# Substitutions in an antibody Fv directed at a PadR family regulator

The binder covered a largely helical surface of a PadR family transcriptional regulator from Actinomycetota. A helix near the target's C-terminus ran through the site, flanked by parts of two other helices, two strands and nearby loops. The structures and outcomes were all computed rather than measured, so every effect on binding is a prediction.

Target sequence: MVTPQMLKGVLPIVVLWSLADEDAYGYAILRKLRDAGFGGVGDASVYGTLQRHHDAGFVTSYLGDGGQGPARRYYTLTPSGRLALEHARHDWHALVRAVSAVVPAAEGQIA

Starting Fv: VH: EVQLVQSGAEVKKPGESLRISCKGSGYTFTRFYDEWVRQMPGKGLEWMGDILLHNSRTNYSPSFQGHVTISADKSISTAYLQWSSLKASDTAMYYCARFPSSPSGTEYYWGQGTLVTVSS VL: DIVMTQTPLSLPVTPGEPASISCKSSQSLFNKMFNTDPLTWYLQKPGQSPQLLIYWNSIRASGVPDRFSGSGSGTDFTLKISRVEAEDVGVYYCQNLLNNKRTFGQGTKLEIK

Predicted starting complex, target first:
């Protein structure tokens, strides 16, 4: 499980990438992250990160069709946000390489 | 190959309406922005606005708000730029561009341009 | 809104020599979240559509030769060409992508002298 300290550094990347394939509302993003193993992530962290991405121009939002219920606020990547996906990917892999050079793989490697 | 093909050159008079198009082909695009950029004769590039084809959300430059309409038909991967009443100052080359739409890499495409000439 | 100012507006260069183009923004473009700036560079060759050269200030687009590089941060950005070739002739534009205000610089016309 990813700890809150580990999450702080990667949340901007994983929130941005959670929108790569489709638009999503905030709770759907939260659920996607929790299902991926970020069980410690909370609402405030996800919505705060979305706001920061919005202020940076990487994400925008709109009210979608809520069907029988209230409309949901969907988030989508802007053109600059799409370019930021590649930057985030490169930063992540650079981090993984650096960590792996210091923290050796576990014996018997976990899949 | 991925291509953006714009509609042909237009010669118009002031006050006439016009809609030009930008059609994408090649790779399947599920979500992308289509941007419109104006280049007046002998001048630089000006961002006009964009649309996300998936949900038709638009953004406009303040300079073009209310003067042009950007729209899309996602079923045919086409974006449109439209004037209800052209002015002589609308004489320019108009480009469409689409920013990356694939997680496999940065894919950035420009159309060939549509020359619009507005003269009396 | 963010004003992007390019210098020089005209840049004659001898083939094989370096070239440098400045782009300055009226306010900082720096993004603390990714520790870089959402600034792009384009080349428009004579008679052609613009093409992407650099995005995120320093990342070369696919197919762009490594003689092109971007640097800078905050308000001051530079595009460098280490050795100018004949096919590099055209007009270079910077563009900010901050806050969906995607303004272009005026352009820098690079010419072979």
């Amino acid at each position: 499980m990813v700890t809150p300290q580990m999450l702080k550094g990667v949340l901007p990347i994983v929130v941005l990438w959670s929108l790569a394939d489709e638009d999503a509302y905030g709770y759907a993003i939260l659920r996607k992250l929790r299902d991926a193993g970020f069980g410690g992530v909370g609402d405030a962290s996800v919505y705060g990160t979305l706001q920061r991405h919005h202020d940076a121009g990487f994400v925008t939002s709109y009210l979608g069709d809520g069907g029988q219920g209230p409309a949901r606020r969907y988030y989508t990547l802007t053109p600059s946000g799409r370019l930021a996906l590649e930057h985030a990917r490169h930063d992540w892999h650079a981090l993984v390489r650096a960590v792996s050079a210091v923290v050796p793989a576990a014996e018997g490697q976990i899949a | 190959e991925v291509q953006l093909v714009q509609s042909g050159a237009e010669v118009k008079k002031p006050g006439e309406s016009l809609r030009i198009s930008c059609k994408g082909s090649g790779y399947t695009f599920t979500r992308f922005y289509d941007e419109w950029v104006r280049q007046m004769p002998g001048k630089g590039l000006e961002w006009m606005g964009d649309i996300l084809l998936h949900n038709s959300r638009t953004n406009y430059s303040p300079s073009f708000q209310g003067h042009v309409t950007i729209s899309a038909d996602k079923s045919i991967s086409t974006a449109y730029l439209q004037w209800s009443s052209l002015k002589a100052s609308d004489t320019a080359m108009y480009y469409c561009a689409r920013f990356p739409s694939s997680p496999s890499g940065t894919e950035y495409y420009w159309g060939q341009g549509t020359l619009v000439t507005v003269s009396s | 809104d963010i004003v992007m100012t390019q210098t020089p507006l005209s840049l004659p260069v001898t083939p094989g020599e370096p070239a440098s183009i400045s782009c300055k923004s009226s306010q900082s473009l720096f993004n603390k979240m990714f520790n870089t700036d959402p600034l792009t560079w384009y080349l428009q060759k004579p008679g052609q559509s613009p093409q992407l050269l650099i995005y995120w200030n320093s990342i070369r687009a696919s197919g762009v030769p490594d003689r092109f590089s971007g640097s800078g941060s905050g308000t001051d950005f530079t595009l460098k060409i280490s050795r100018v070739e004949a096919e590099d002739v055209g007009v270079y534009y910077c563009q900010n992508l901050l806050n969906n205000k995607r303004t272009f610089g005026q352009g820098t016309k690079l010419e072979i002298k």

Numbering is sequential along each chain. Binder residues are marked VH or VL, and unmarked residues belong to the target. At the start, VH lay over Tyr62 and the stretch from Thr76 to Pro79, and VH Arg31 formed a salt bridge with Asp23. VL covered Phe58 and the helix bearing Leu83 and His87. Each variant was made from, and compared with, the best design so far, called the parent.

(1) VH Ser104 was changed to Thr and VL Phe34 to Leu. The serine had grazed Glu86. The phenylalanine had packed against Leu16, His53, Phe58, His87 and Ala88, with a backbone hydrogen bond to His87. The variant was level with the parent by the score and was not kept. VH Thr104 made no steady contact, while VL Leu34 touched Phe58, Ala84 and His87. A smaller hydrophobic side chain apparently served this patch adequately, despite its shorter reach.

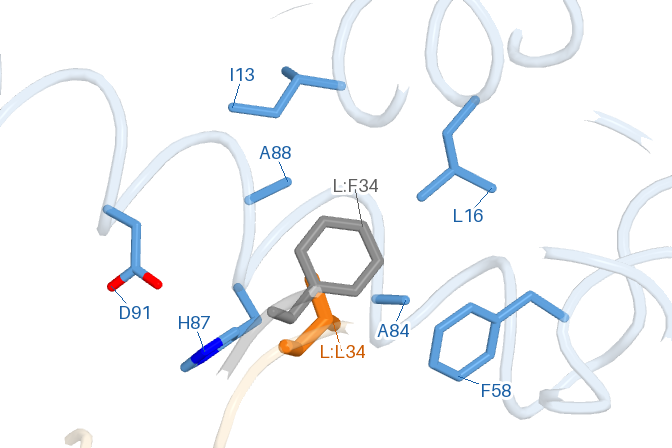
VL Phe34 to Leu is shown near Leu16, Phe58, Ala84 and His87, with the old side chain gray, the new one orange and target residues blue. Each close-up shows one of several predicted models, with close polar atoms joined by dashes; a bond that most other predictions lack is treated as absent in the text.

(2) VH Tyr33, which rested on Leu77, Thr78 and Pro79, became Trp, and VL Leu98, at the fringe of Ala56, became Lys. Predicted binding was essentially unchanged, and the parent stayed. The tryptophan retained Thr78 and Pro79, reached Thr60 and hydrogen-bonded to the backbone of Leu77. The lysine had no regular partner. Either aromatic ring seemed able to cover Pro79.

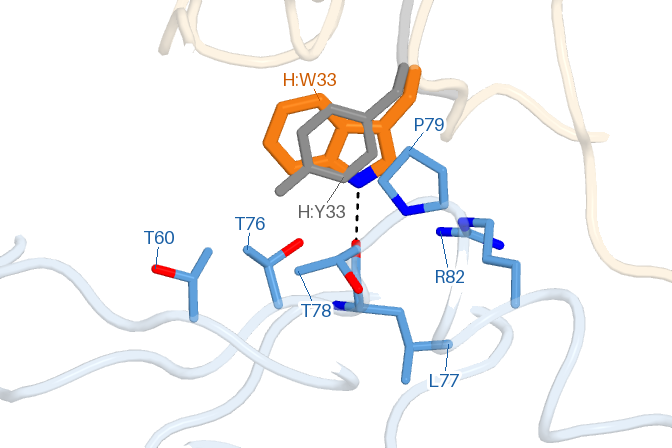
VH Tyr33 to Trp is shown with Thr60, Leu77, Thr78 and Pro79.

(3) The substitutions were VL Pro38 to Phe and VL Leu97 to Asp. The proline had made no steady target contact, whereas the leucine had packed against Ser80 and Leu83. The pair was predicted to weaken binding and was discarded. No reliable bound structure emerged. A carboxylate beside Leu83 may have paid a cost for shedding water, or the phenylalanine may have distorted CDR-L1.

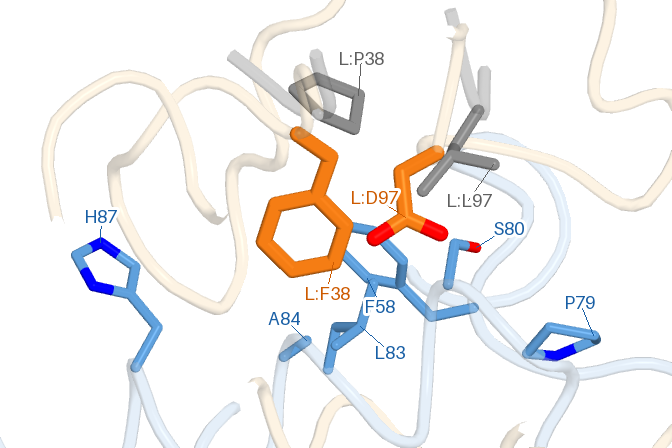
VL Leu97 to Asp and VL Pro38 to Phe, laid onto the parent's pose, are shown near Phe58, Ser80, Leu83 and His87.

(4) VH Leu52 to Tyr was combined with VH Pro103 to Ser. The leucine had touched only Thr76, and the proline had lain against Trp17 with a backbone hydrogen bond to Arg89. By the score this variant was superior, and it became the parent. VH Tyr52 packed against Tyr62 and Thr76 and hydrogen-bonded to Asp23 and Thr76. VH Ser103 only brushed Trp17 and Asp21, and VH Arg57 lost contact with Tyr62. A ring tipped with a hydroxyl plausibly suited this partly polar surface, although the tyrosine was not tested alone.

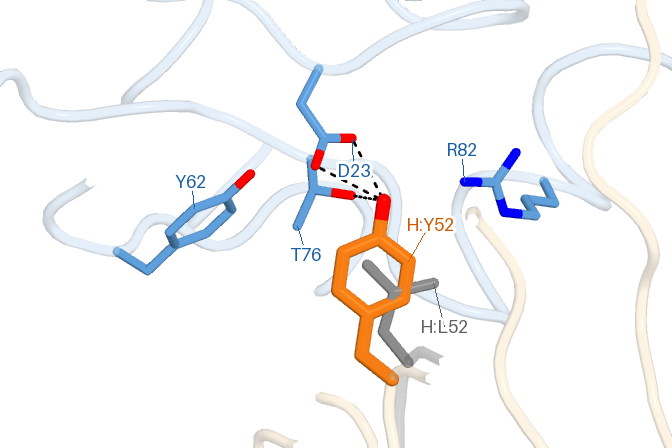
VH Leu52 to Tyr is shown with Asp23, Tyr62, Thr76 and Arg82.

(5) Three side chains were shortened: VH Asn55 to Gly, VH Ser101 to Gly and VH Thr106 to Ser. The asparagine had skimmed Tyr62, the serine had hydrogen-bonded to the backbone of Ala20, and the threonine had packed against Glu86. The variant proved far inferior by the score and was dropped. Its placement on the target was uncertain. Two new glycines may have loosened CDR-H2 and CDR-H3, in addition to any loss of side-chain contacts.

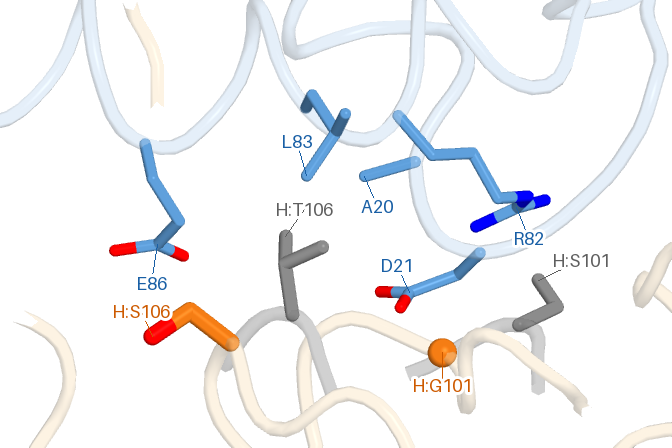
VH Thr106 to Ser and VH Ser101 to Gly are shown with Ala20, Asp21, Arg82 and Glu86.

(6) VH Glu35, in light contact with Pro79, was replaced by Trp, and VH Thr106, against Glu86, by Asp. These substitutions were predicted to weaken binding greatly, so the parent was retained. The complex could not be modeled with confidence. The aspartate would have brought a negative charge close to Glu86, and the tryptophan may have crowded the base of the loops. Either could have been responsible.

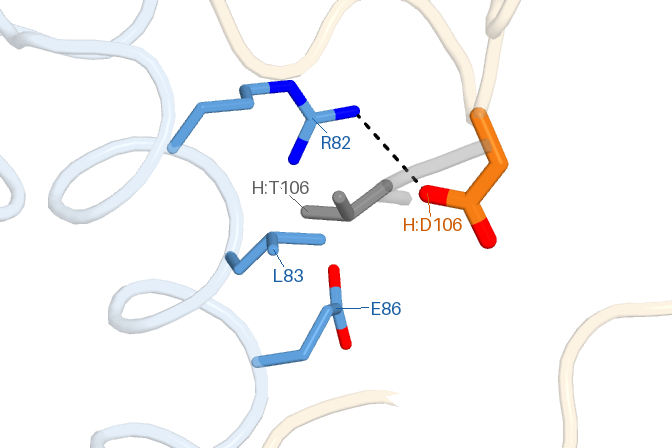
VH Thr106 to Asp is shown with Arg82, Leu83 and Glu86.

(7) VH Phe99 became Pro and VH Ser103 became Glu. The phenylalanine had covered Arg82 and Leu83, while the serine had only loosely met Trp17 and Asp21. The score scarcely distinguished the variant from the parent, which remained in place. VH Pro99 packed against Pro79 instead, and VH Glu103 found no steady partner. VH Tyr33 and VH Arg57 gained hydrogen bonds to the backbones of Leu77 and Ser61, respectively, perhaps offsetting the lost packing.

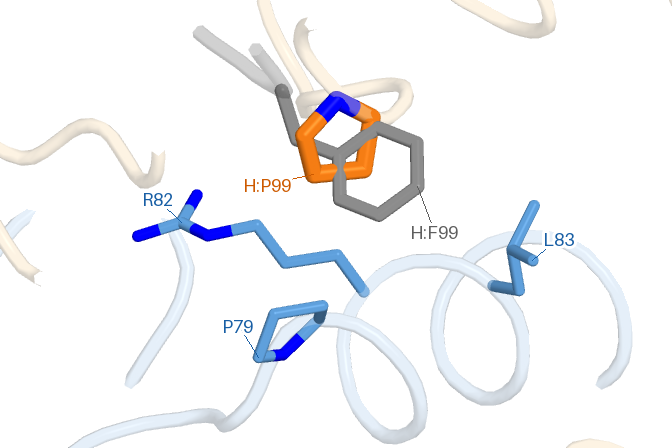
VH Phe99 to Pro is shown with Pro79, Arg82 and Leu83.

(8) VL Phe34 to Tyr was paired with VL Leu98 to Trp. The phenylalanine still occupied the patch between Leu16, His53, Phe58, His87 and Ala88, and the leucine made no steady contact. No clear change in binding was predicted, and neither substitution was kept. The tyrosine exchanged Leu16 and His53 for Ala84, several neighboring contacts shifted, and the tryptophan did not engage the target. Leucine, phenylalanine and tyrosine thus all appeared acceptable at VL position 34.

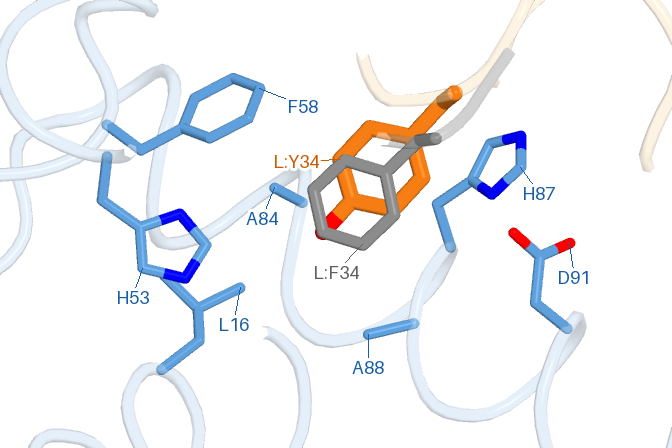
VL Phe34 to Tyr is shown with Leu16, His53, Phe58, Ala84, His87 and Ala88.

(9) VH Tyr33, lying over Thr78 and Pro79, was changed to Arg, and VL Thr36, against His87, to Ile. A large loss of binding was predicted, and the variant was set aside. It yielded no dependable model of the complex. Since tryptophan had been tolerated at VH position 33, a flexible, charged side chain may have been a poor substitute for a ring. The bulkier isoleucine could also have crowded His87.

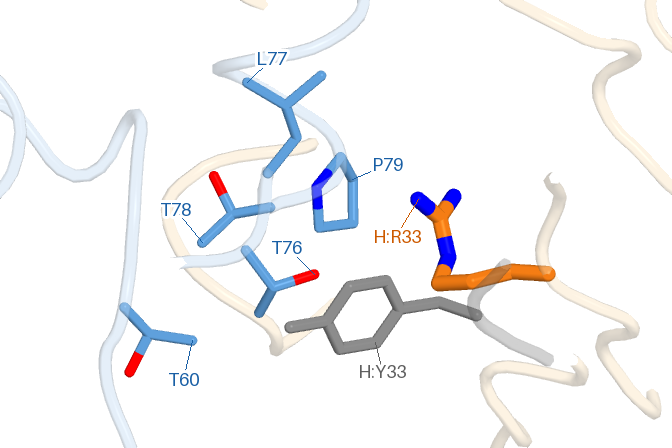
VH Tyr33 to Arg is shown with Thr60, Leu77, Thr78 and Pro79.

(10) VL Leu98 was changed to Lys and VL Arg102 to Tyr. The leucine had lacked a steady partner, and the arginine had packed against Pro79. Together they were predicted to strengthen binding, and both were carried forward. VL Tyr102 covered Pro79 and Ser80, while VH Tyr33 and VH Arg57 gained hydrogen bonds to the backbones of Leu77 and Ser61. The lysine again stayed clear of the target, as in variant 2. The tyrosine was therefore the likelier contributor, perhaps because a flat ring fits well against proline.

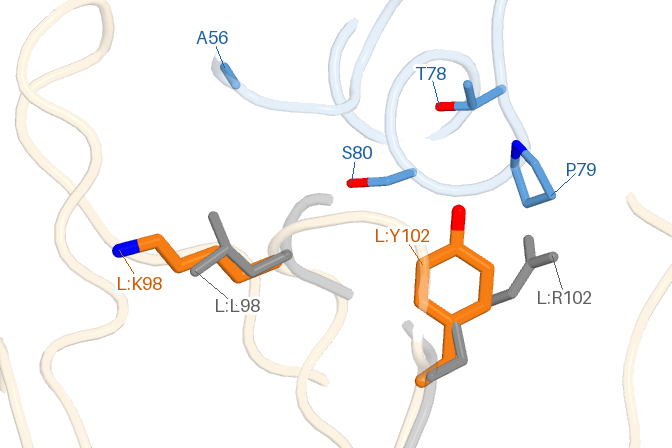
VL Arg102 to Tyr and VL Leu98 to Lys are shown with Ala56, Thr78, Pro79 and Ser80.

(11) Leucine replaced both VH Phe99, which contacted Arg82 and Leu83, and VH Thr106, which contacted Glu86. The result was comparable to the parent by the score and was not adopted. VH Leu99 added Pro79 and a backbone hydrogen bond to Arg82, and VH Leu106 spanned Leu83 and Glu86. Elsewhere, VH Ser103 gained hydrogen bonds to Asp21, but VH Glu35 left Pro79 and VL Tyr55 left Leu83. The extra contacts brought no net benefit, possibly because the leucines displaced existing packing.

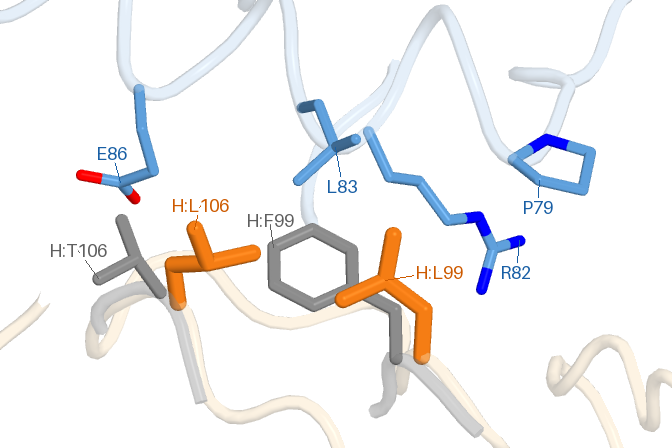
VH Phe99 to Leu and VH Thr106 to Leu are shown with Pro79, Arg82, Leu83 and Glu86.

(12) VL Thr36 became Pro, and the framework residue VL Tyr55 became Trp. The threonine had packed against His87, and the tyrosine against Leu83 and Glu86. The score placed this variant as inferior, leaving the parent unchanged. The tryptophan added His87 and VL Phe34 widened its contacts, but the proline only grazed His87 and VL Ile59 lost it. The contacts did not clearly explain the decline; proline may have strained CDR-L1, or the larger ring may have pushed its neighbors aside.

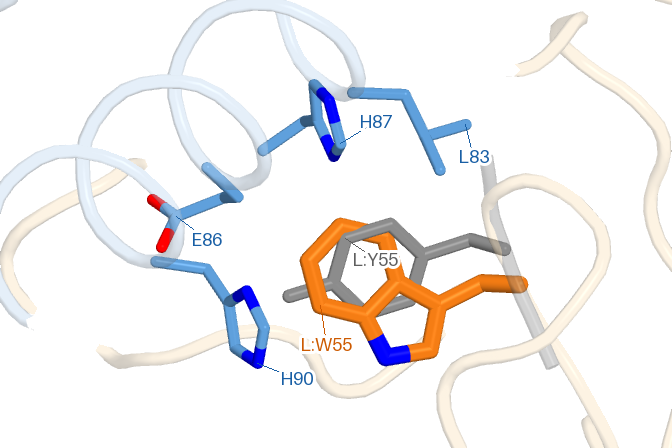
VL Tyr55 to Trp is shown with Leu83, Glu86, His87 and His90.

(13) The substitutions were VH Arg57 to Glu, VL Asn31 to Asp and VL Leu97 to Thr. The arginine had touched Tyr62 and hydrogen-bonded to the backbone of Ser61, and the asparagine had rested on Phe58. The leucine had packed against Ser80 and bonded to it through its own backbone. Stronger binding was predicted, making this variant the parent. VH Glu57 made only marginal contact, VL Asp31 stayed on Phe58, and VL Thr97 packed against Leu83. VL Met33 gained Phe58, while VH Tyr33 lost Leu77 and VH Tyr52 lost its packing against Asp23. These changes offered no clear explanation for the gain. Unlike the aspartate of variant 3, however, threonine presented an uncharged side chain with a methyl group to Leu83.

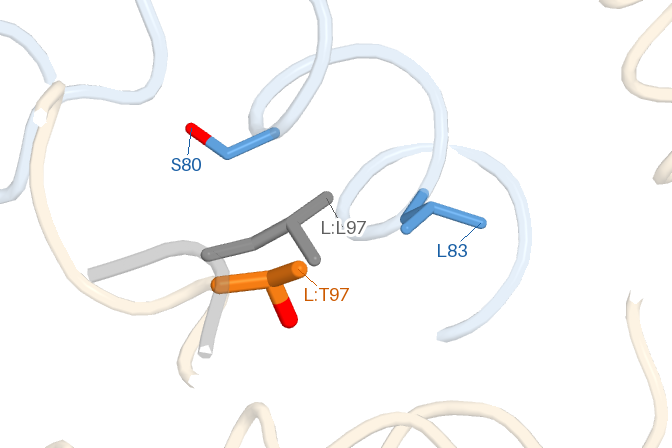
VL Leu97 to Thr is shown with Ser80 and Leu83.

(14) VH Glu35 to Asn was made together with VL Tyr55 to Ala. The glutamate had packed against Pro79, and the tyrosine had stretched across Leu83, Glu86 and His87. This variant was markedly inferior by the score and was not retained. Neither new residue held a steady target contact. Removing the ring probably left a gap against the helix that a new contact between VL Ile59 and Glu86 could not fill. The loss of VH Glu35 may also have mattered, since both variants that replaced it fared poorly.

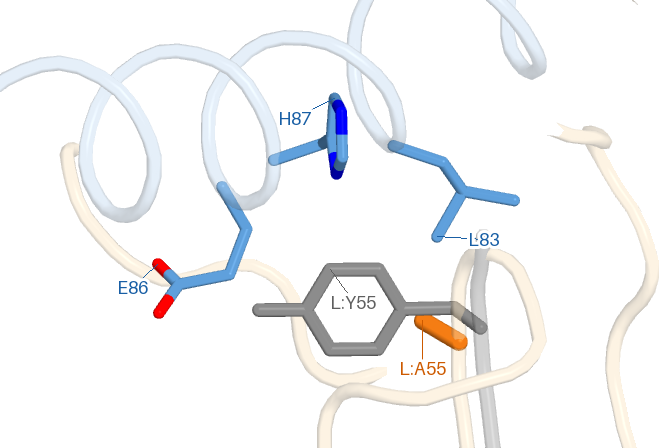
VL Tyr55 to Ala is shown with Leu83, Glu86 and His87.

(15) VH Phe99, against Arg82 and Leu83, was changed to Ile, and VL Thr36, against His87, to Ser. The combination was predicted to strengthen binding and replaced the parent. VH Ile99 packed against Pro79 as well as Arg82 and Leu83, while VL Ser36 only brushed His87. VH Thr106 gained hydrogen bonds to Glu86, and VL Tyr55 lost Leu83. Leucine had reached the same three residues in variant 11 without benefit, so that coverage was an insufficient explanation. Isoleucine's branching, the retained VH Thr106 or the smaller serine may have let the loops settle more favorably.

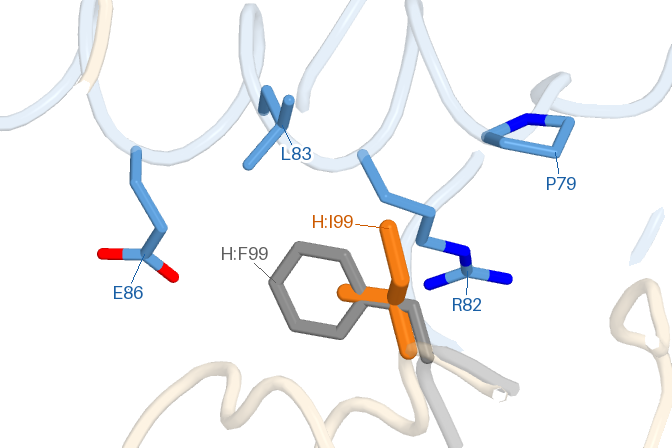
VH Phe99 to Ile is shown with Pro79, Arg82, Leu83 and Glu86.

Variant 15 was the best design overall, far superior to the starting Fv by the score, and its interface was modeled with confidence. It carried Tyr52, Glu57, Ile99 and Ser103 in VH, and Asp31, Ser36, Thr97, Lys98 and Tyr102 in VL.

Final Fv: VH: EVQLVQSGAEVKKPGESLRISCKGSGYTFTRFYDEWVRQMPGKGLEWMGDIYLHNSETNYSPSFQGHVTISADKSISTAYLQWSSLKASDTAMYYCARIPSSSSGTEYYWGQGTLVTVSS VL: DIVMTQTPLSLPVTPGEPASISCKSSQSLFDKMFNSDPLTWYLQKPGQSPQLLIYWNSIRASGVPDRFSGSGSGTDFTLKISRVEAEDVGVYYCQNTKNNKYTFGQGTKLEIK

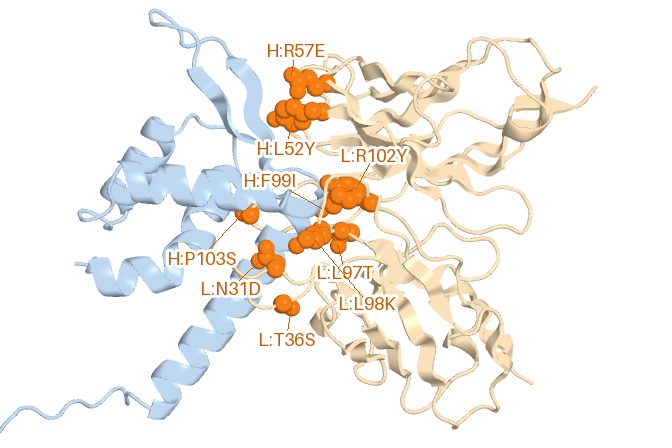
The whole final complex is shown with the target pale blue, the binder pale orange and the side chains that differ from the start as orange spheres.

For this target, the predictions favored uncharged packing around Pro79 and Leu83: aromatic rings at VH 33 and VL 102, isoleucine at VH 99 and threonine at VL 97. The patch around Phe58 and His87 was covered by VL Met33, VL Trp56 and a hydrophobic or aromatic residue at VL 34, with a small polar residue at VL 36. Polar partners completed the modeled interface. VH Tyr52 bonded to Asp23 and Thr76, VH Arg31 paired with Asp23, VH Ser101 bonded to Arg82, and VH Thr106 bonded to Glu86, against which VL Tyr55 also packed.

The predictions disfavored variants with aspartate facing Leu83 or Glu86, arginine at VH 33, glycines at VH 55 and 101, isoleucine or proline at VL 36, phenylalanine at VL 38, or replacements for VH Glu35 and VL Tyr55. Because every variant carried more than one substitution, these preferences were better supported for the combinations than for any single residue.